User: What is the target?

Model: It is the Ig-like V-type domain of human cell adhesion molecule 3. The site consists mostly of loops, with a small contribution from strands.

User: Here is the target: NLSQDDSQPWTSDETVVAGGTVVLKCQVKDHEDSSLQWSNPAQQTLYFGEKRALRDNRIQLVTSTPHELSISISNVALADEGEYTCSIFTMPVRTAKSLVTV

And the starting minibinder: GEEEITEEEAKEVFEELKEILKEIEEGSASAEEVYERLEELRERVKDKEFKVVRFLLVKKLKEVEGSLEKLRQLVQSLVMAYKIIVEYKRAQ

Here is the predicted structure of the unmutated complex.
Amino acid sequence: NLSQDDSQPWTSDETVVAGGTVVLKCQVKDHEDSSLQWSNPAQQTLYFGEKRALRDNRIQLVTSTPHELSISISNVALADEGEYTCSIFTMPVRTAKSLVTV
Amino acid sequence: GEEEITEEEAKEVFEELKEILKEIEEGSASAEEVYERLEELRERVKDKEFKVVRFLLVKKLKEVEGSLEKLRQLVQSLVMAYKIIVEYKRAQ
């Protein structure tokens, strides 16, 4: 992935202390009128754009624009550890992963 | 305006898309057949919610007519999007 792809989303790995709050920020330069999505390590959808899918009160929307989907997870526990995936539904689908360490 | 899609409607589209993808991968579907089935799906959902679906079915479908490989990529993206849509509607 050395070439520039304006539709490739990006995010960062996160380290958080148990009981703390982590923010997962996903950004894209050229969204191609598509939507961003966050999923957890179990591949369950947390947010699809501004729409909440998984009903977990600890998970909240921080920012939803065409270029950014950011969510927070409060009161993080060891069970929340793992690989979270940000996806944009272009053709083909493009993803970026955030490894959350507790 | 956008009309709401029900879980049942989304599941029907999701299952049809998976069948289309299977037929492409098995070599049993032509580009023309895939395009026609996708056009029928587009008409069924064009006024329904989820901009990603309208992007793929309304805008991108016309661009990939005649190319089975590009149609395959489009169907793969639609399968992934509809899986999420079904999950979302189920959680409502």
């Amino acid at each position: 992935n050395l070439s520039q792809d304006d539709s490739q989303p990006w995010t960062s790995d996160e380290t958080v202390v148990a009981g703390g709050t982590v923010v997962l920020k996903c950004q894209v330069k050229d969204h191609e009128d598509s939507s961003l999505q966050w999923s957890n390590p179990a591949q369950q959808t947390l947010y699809f754009g501004e729409k909440r899918a998984l009903r977990d009160n600890r998970i909240q929307l921080v920012t939803s624009t065409p270029h950014e989907l950011s969510i927070s997870i409060s009161n993080v526990a060891l069970a929340d550890e793992g690989e979270y995936t940000c996806s944009i539904f272009t053709m083909p689908v493009r993803t970026a992963k955030s490894l959350v360490t507790v | 305006g956008e009309e709401e899609i029900t879980e049942e409607e989304a599941k029907e589209v999701f299952e049809e898309l998976k069948e289309i993808l299977k037929e492409i991968e098995e070599g049993s579907a032509s580009a023309e057949e895939v395009y026609e089935r996708l056009e029928e799906l587009r008409e069924r959902v064009k006024d329904k919610e989820f901009k990603v679906v309208r992007f793929l079915l309304v805008k991108k479908l016309k661009e990939v007519e005649g190319s089975l490989e590009k149609l395959r990529q489009l169907v793969q993206s639609l399968v992934m999007a509809y899986k999420i849509i079904v999950e979302y509607k189920r959680a409502q």

How do they meet?

Model: Binder Phe50, Val52, Met80 and Ile84 cover a hydrophobic patch around target Phe48 and Phe89, while binder Val64 and Leu74 touch target Met91. Binder Glu49 and Lys59 form salt bridges with target Lys51 and Asp33, respectively. All structures and binding effects here are computed, not measured.

User: The first trial edits the binder's Val58 to Pro and Gln73 to Glu. What happens?

Model: The design ranks lower, so the start remains the reference, the best design so far and the basis for the next trial. Binder Glu73 sits closer to target Met91 than glutamine does. Position 58 has no lasting target contact either way, but proline may distort helix 3, where binder Val52 loses target Phe48.

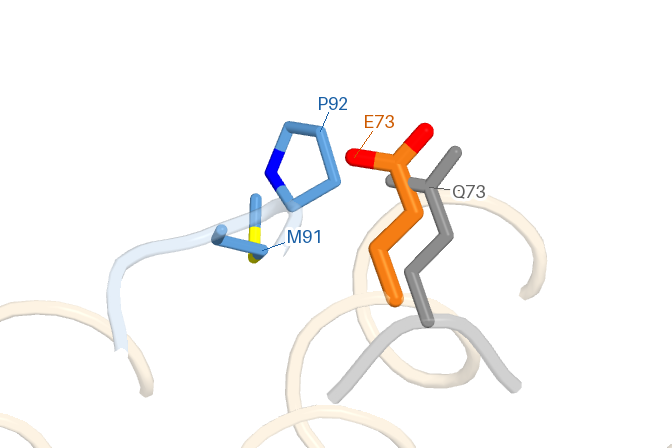
Binder Gln73 to Glu near target Met91 and Pro92, with the old side chain gray, the new one orange and target residues blue. These views use one predicted model apiece and draw its polar contacts as dashes; the discussion ignores those that don't recur across predictions.

User: What about Ile84 to Gln with Ala91 to Tyr?

Model: The pair is predicted to be neutral and is not kept. Binder Gln84 hydrogen-bonds to target Gln37 but gives up isoleucine's contacts with target Thr45 and Phe48. Binder Tyr91 adds packing against target Ala53 and Leu54, so gains and losses may cancel.

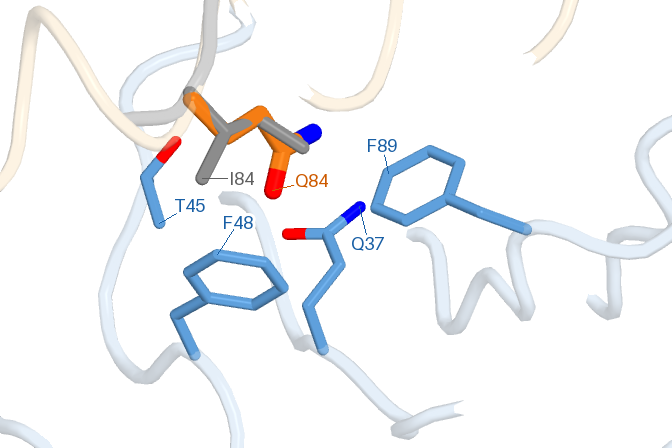
Binder Ile84 to Gln beside target Gln37, Thr45, Phe48 and Phe89.

User: And Met80 to Glu with Tyr88 to Val?

Model: Predicted affinity increases, making this the reference. Binder Glu80 lies against target Phe89 and Val93, as methionine does. Binder Val88 trades tyrosine's contacts with target Lys51, Arg52 and Ala53 for target Phe48, a natural partner for a nonpolar side chain. Binder Glu87 also gains a hydrogen bond to the backbone of target Thr45. Neither edit can be credited alone.

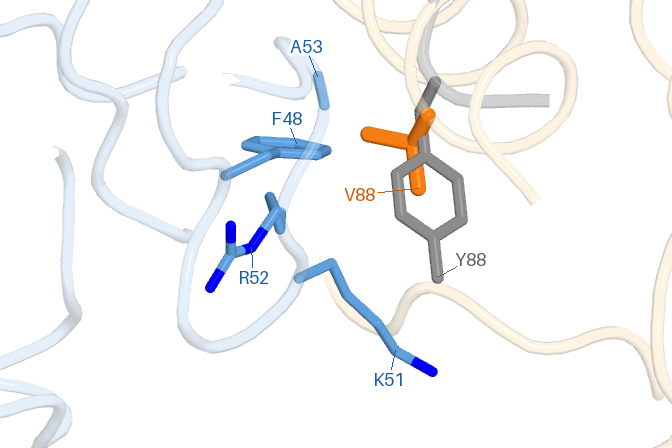
Binder Tyr88 to Val among target Phe48, Lys51, Arg52 and Ala53.

User: How do Phe55 to Lys and Glu87 to Tyr fare?

Model: They rank about the same, and the reference stands. Binder Lys55 stays against target Glu32 and Asp33, whose charge should suit it, and hydrogen-bonds to the former's backbone. That may offset binder Tyr87 replacing glutamate's hydrogen bonds to target Thr45 with packing.

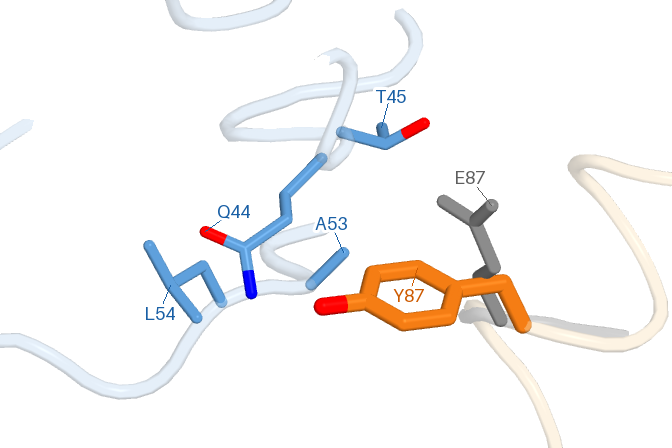
Binder Glu87 to Tyr near target Gln44, Thr45, Ala53 and Leu54.

User: What follows from Glu80 to Trp and Ala81 to Tyr?

Model: This design underperforms in silico. Binder Trp80 retains target Phe89 and Val93, and binder Tyr81 reaches target Phe48 and Phe89. However, binder Val52 loses target Phe48, and binder Phe55 leaves the target's acidic loop. The added bulk may push helix 3 away.

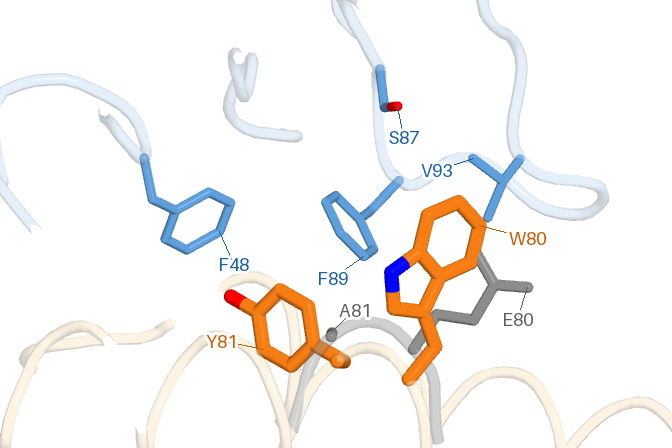
Binder Glu80 to Trp and Ala81 to Tyr beside target Phe48, Phe89 and Val93.

User: What about Phe55 to Ala with Leu74 to Lys?

Model: The result is expected to be a weaker binder. Binder Ala55 keeps target Asp33 but no longer reaches target Glu32. Binder Lys74 still touches target Met91, though a charged side chain probably suits that nonpolar neighbor less than leucine does.

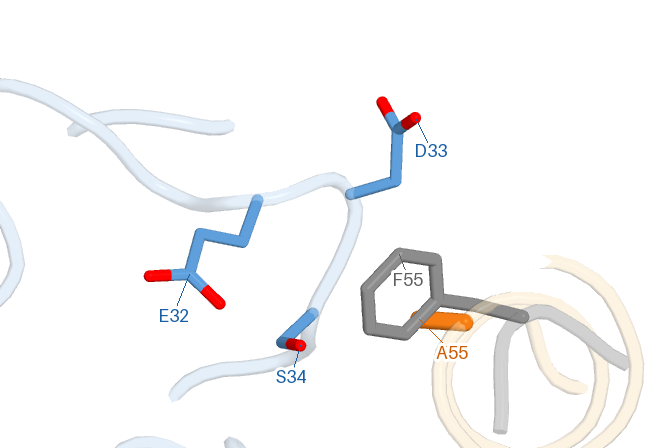
Binder Phe55 to Ala next to target Glu32, Asp33 and Ser34.

User: And Phe55 to Tyr with Leu56 to Val?

Model: Predicted affinity decreases. Either ring at binder position 55 rests on target Glu32 and Asp33, and either side chain at 56 only grazes target Phe89. Binder Ala91 loses its backbone hydrogen bond to target Arg55, but the local contacts do not explain the decline.

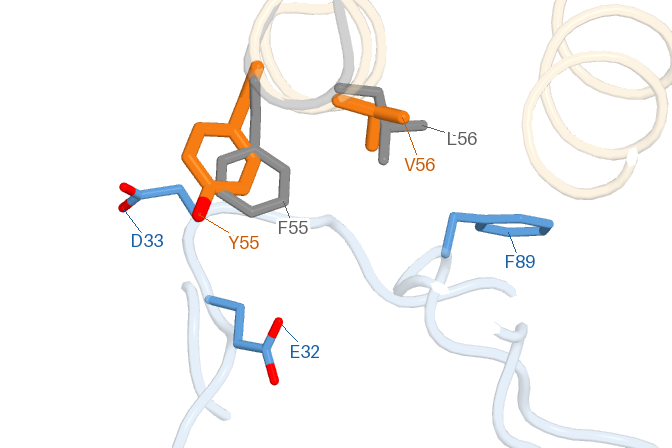
Binder Phe55 to Tyr and Leu56 to Val with target Glu32, Asp33 and Phe89.

User: What do Val88 to Tyr and Ala91 to Asp do?

Model: Together they are predicted to be deleterious. Binder Tyr88 exchanges target Phe48 for target Lys51, Arg52 and Ala53. Binder Asp91 loses alanine's packing against target Ala53 and its backbone hydrogen bond to target Arg55, with no salt bridge in return. Binder Glu87's hydrogen bonds to target Thr45 also disappear.

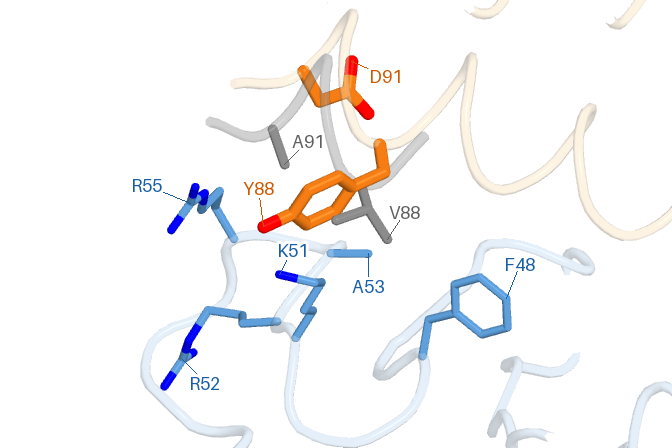
Binder Val88 to Tyr and Ala91 to Asp near target Phe48, Lys51, Ala53 and Arg55.

User: How about Val52 to Gly with Glu80 to Leu?

Model: The design ranks lower. Binder Gly52 makes a backbone hydrogen bond to target Ser35 but lacks valine's contacts with target Ser34, Phe48 and Phe89, and its flexibility may loosen the helix. Binder Leu80 touches the same residues as glutamate.

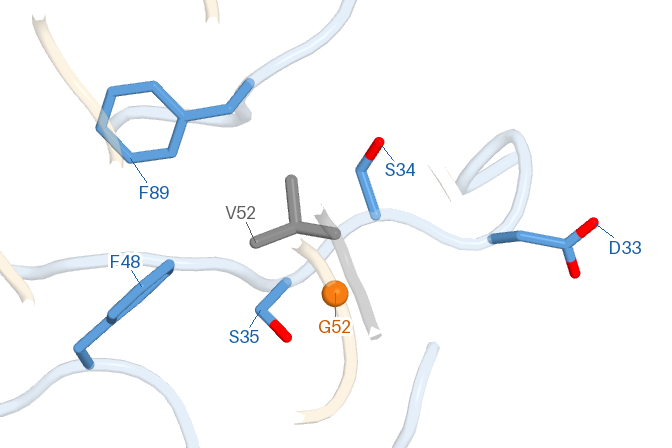
Binder Val52 to Gly beside target Ser34, Ser35, Phe48 and Phe89.

User: And Glu80 to Leu with Glu87 to Trp?

Model: This pair underperforms in silico. Binder Leu80 again keeps glutamate's partners. Binder Trp87 spreads over target Gln43, Gln44 and Thr45 but forfeits the hydrogen bonds to that threonine. Tyrosine also forfeits them in a neutral trial, so that loss may not be the whole explanation.

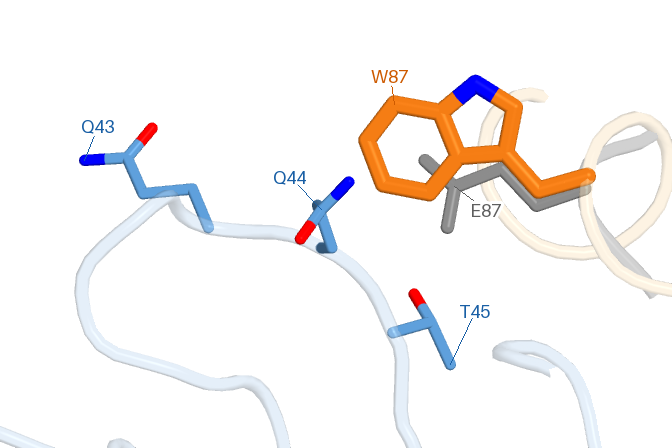
Binder Glu87 to Trp alongside target Gln43, Gln44 and Thr45.

User: What happens with Ser77 to Asp and Ala91 to Asp?

Model: Predicted affinity decreases. Binder Ser77 hydrogen-bonds to the backbone of target Thr90, whereas aspartate only skims that loop, perhaps because it lacks serine's hydroxyl donor. Binder Asp91 has no stable contact to replace alanine's with target Ala53 and Arg55.

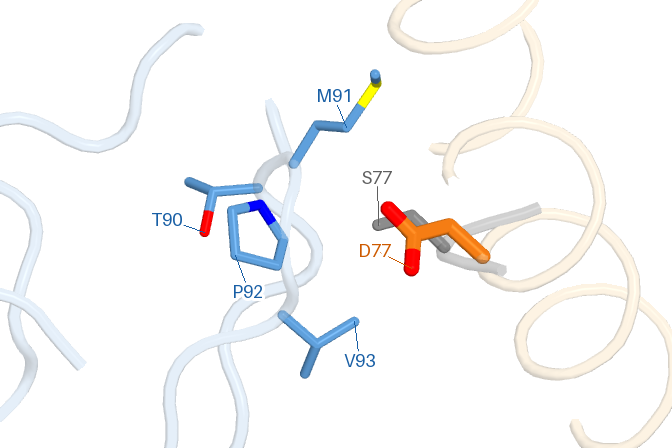
Binder Ser77 to Asp by target Thr90, Met91, Pro92 and Val93.

User: And Ser77 to Val with Ala81 to Asp?

Model: The design ranks far lower. No reliable bound arrangement is predicted, so new contacts cannot be read. Plausibly, valine removes binder Ser77's hydrogen bond while aspartate puts a charge beside the target's hydrophobic Phe89.

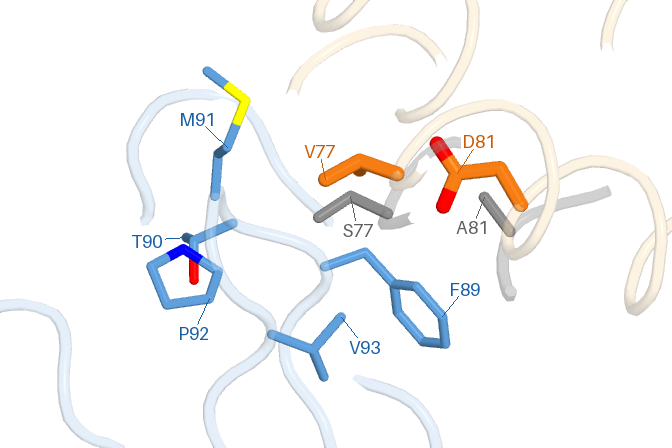
Binder Ser77 to Val and Ala81 to Asp, shown with target Phe89 through Val93.

User: How do Ala81 to Ile and Val88 to Tyr compare?

Model: They rank slightly higher, and both enter the reference. Alanine at binder position 81 only brushes target Phe89, whereas isoleucine nestles against it and target Phe48. Binder Tyr88 leaves target Phe48 for target Lys51 and Arg52. Isoleucine may take over the hydrophobic contact that valine gives up, though its effect is not isolated.

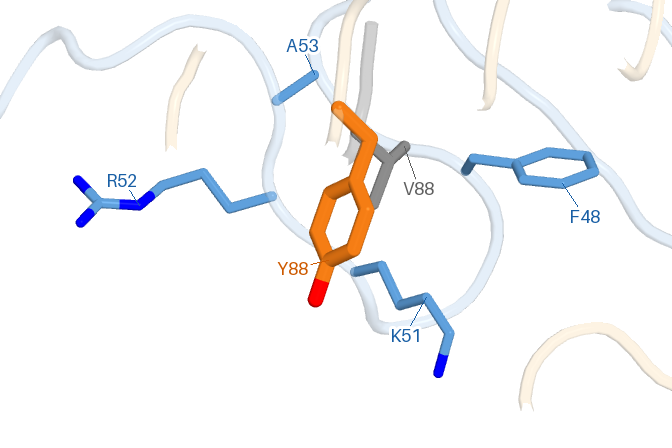
Binder Val88 to Tyr near target Phe48, Lys51, Arg52 and Ala53.

User: What about Lys60 to Ser with Gln73 to Phe?

Model: This is expected to be a much weaker binder. In the reference, binder Lys60 and Gln73 both touch target Met91. Serine keeps that contact, but phenylalanine retains only target Pro92. Poorer enclosure of the methionine may contribute, although the contact changes look small for such a drop.

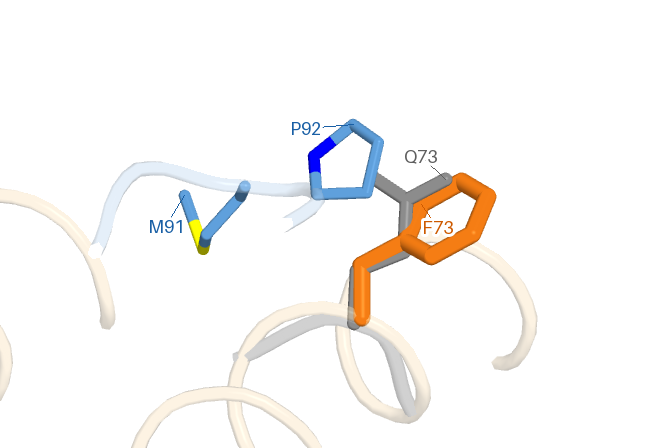
Binder Gln73 to Phe beside target Met91 and Pro92.

User: And Lys60 to Phe with Leu74 to Phe?

Model: Predicted affinity decreases sharply. Binder position 60 loses target Met91, while position 74 keeps it. Binder Ser77 also loses its hydrogen bond to target Thr90, suggesting that the rigid rings disturb how this loop sits against the helices.

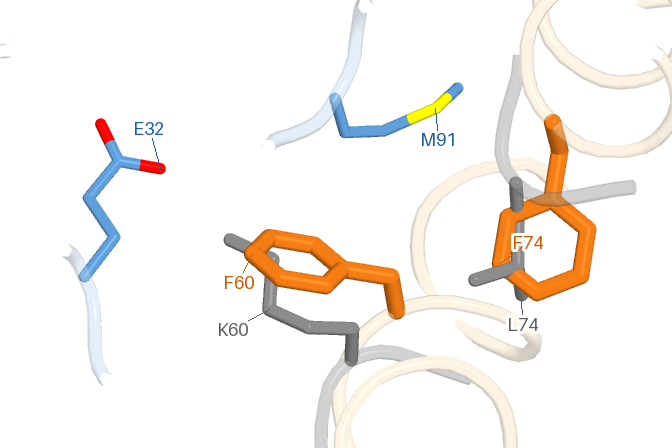
Binder Lys60 to Phe and Leu74 to Phe with target Glu32 and Met91.

User: What do Val52 to Ala and Ile84 to Ala do?

Model: They are predicted to be beneficial, and both are kept. Binder Ala52 only grazes valine's partners, target Ser34, Ser35 and Phe48. Binder Ala84 keeps target Phe48 but releases target Gln37 and Phe89. Meanwhile, binder Lys59 gains a salt bridge with target Asp33, and binder Lys83 a hydrogen bond to the backbone of target Gln43. Small, helix-friendly side chains may let the binder settle so these polar contacts can form.

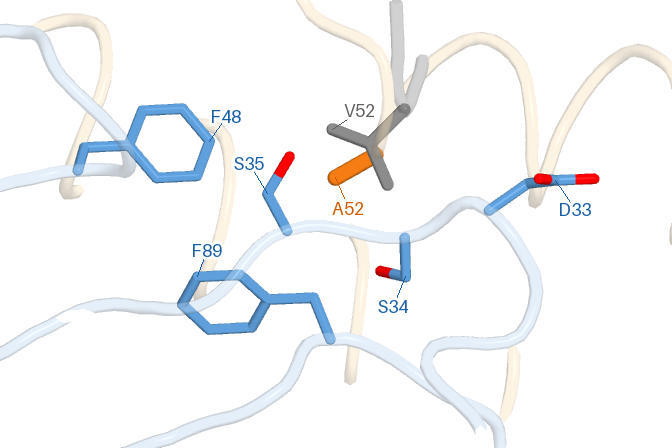
Binder Val52 to Ala among target Ser34, Ser35, Phe48 and Phe89.

User: Which design is best overall?

Model: That last reference, which ranks far higher than the start and has a confidently predicted interface. It carries Val52 to Ala, Met80 to Glu, Ala81 to Ile and Ile84 to Ala, with Tyr88 restored.

Its sequence is: GEEEITEEEAKEVFEELKEILKEIEEGSASAEEVYERLEELRERVKDKEFKAVRFLLVKKLKEVEGSLEKLRQLVQSLVEIYKAIVEYKRAQ

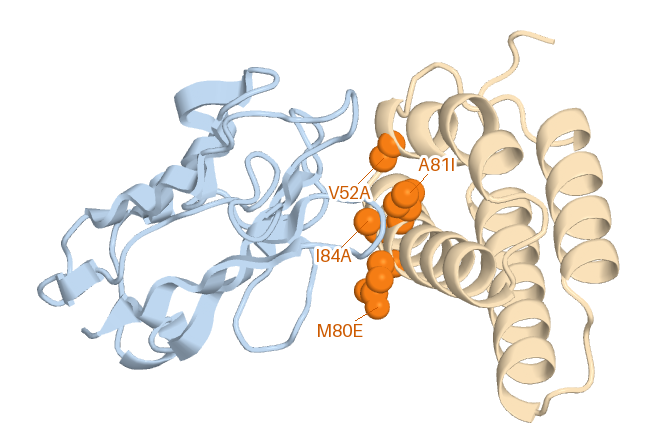
The whole final complex, with the target pale blue, the binder pale orange and side chains that differ from the start as orange spheres.

User: What does this target want from a binder?

Model: The predictions favor moderate hydrophobic coverage of target Phe48 and Phe89, supplied by binder Phe50 and Ile81, with Glu80 alongside and alanines at 52 and 84. Around target Met91, they favor nonaromatic packing from binder Leu56, Lys60, Val64, Gln73 and Leu74. At the edges, binder Phe55 covers the target's acidic loop and binder Tyr88 meets target Lys51.

They also favor polar anchors: binder Ser77, Lys83 and Glu87 bond to the target backbone at Thr90, Gln43 and Thr45, respectively, binder Lys59 pairs with target Asp33, and binder Ala91's backbone bonds to target Arg55.

Because the edits come in pairs, individual warnings are tentative. On the binder, the predictions argue most strongly against serine or phenylalanine at 60, phenylalanine at 73 or 74, and valine at 77 with aspartate at 81. They also disfavor aspartate at 77 or 91, leucine or tryptophan at 80, and glycine at 52 or proline at 58.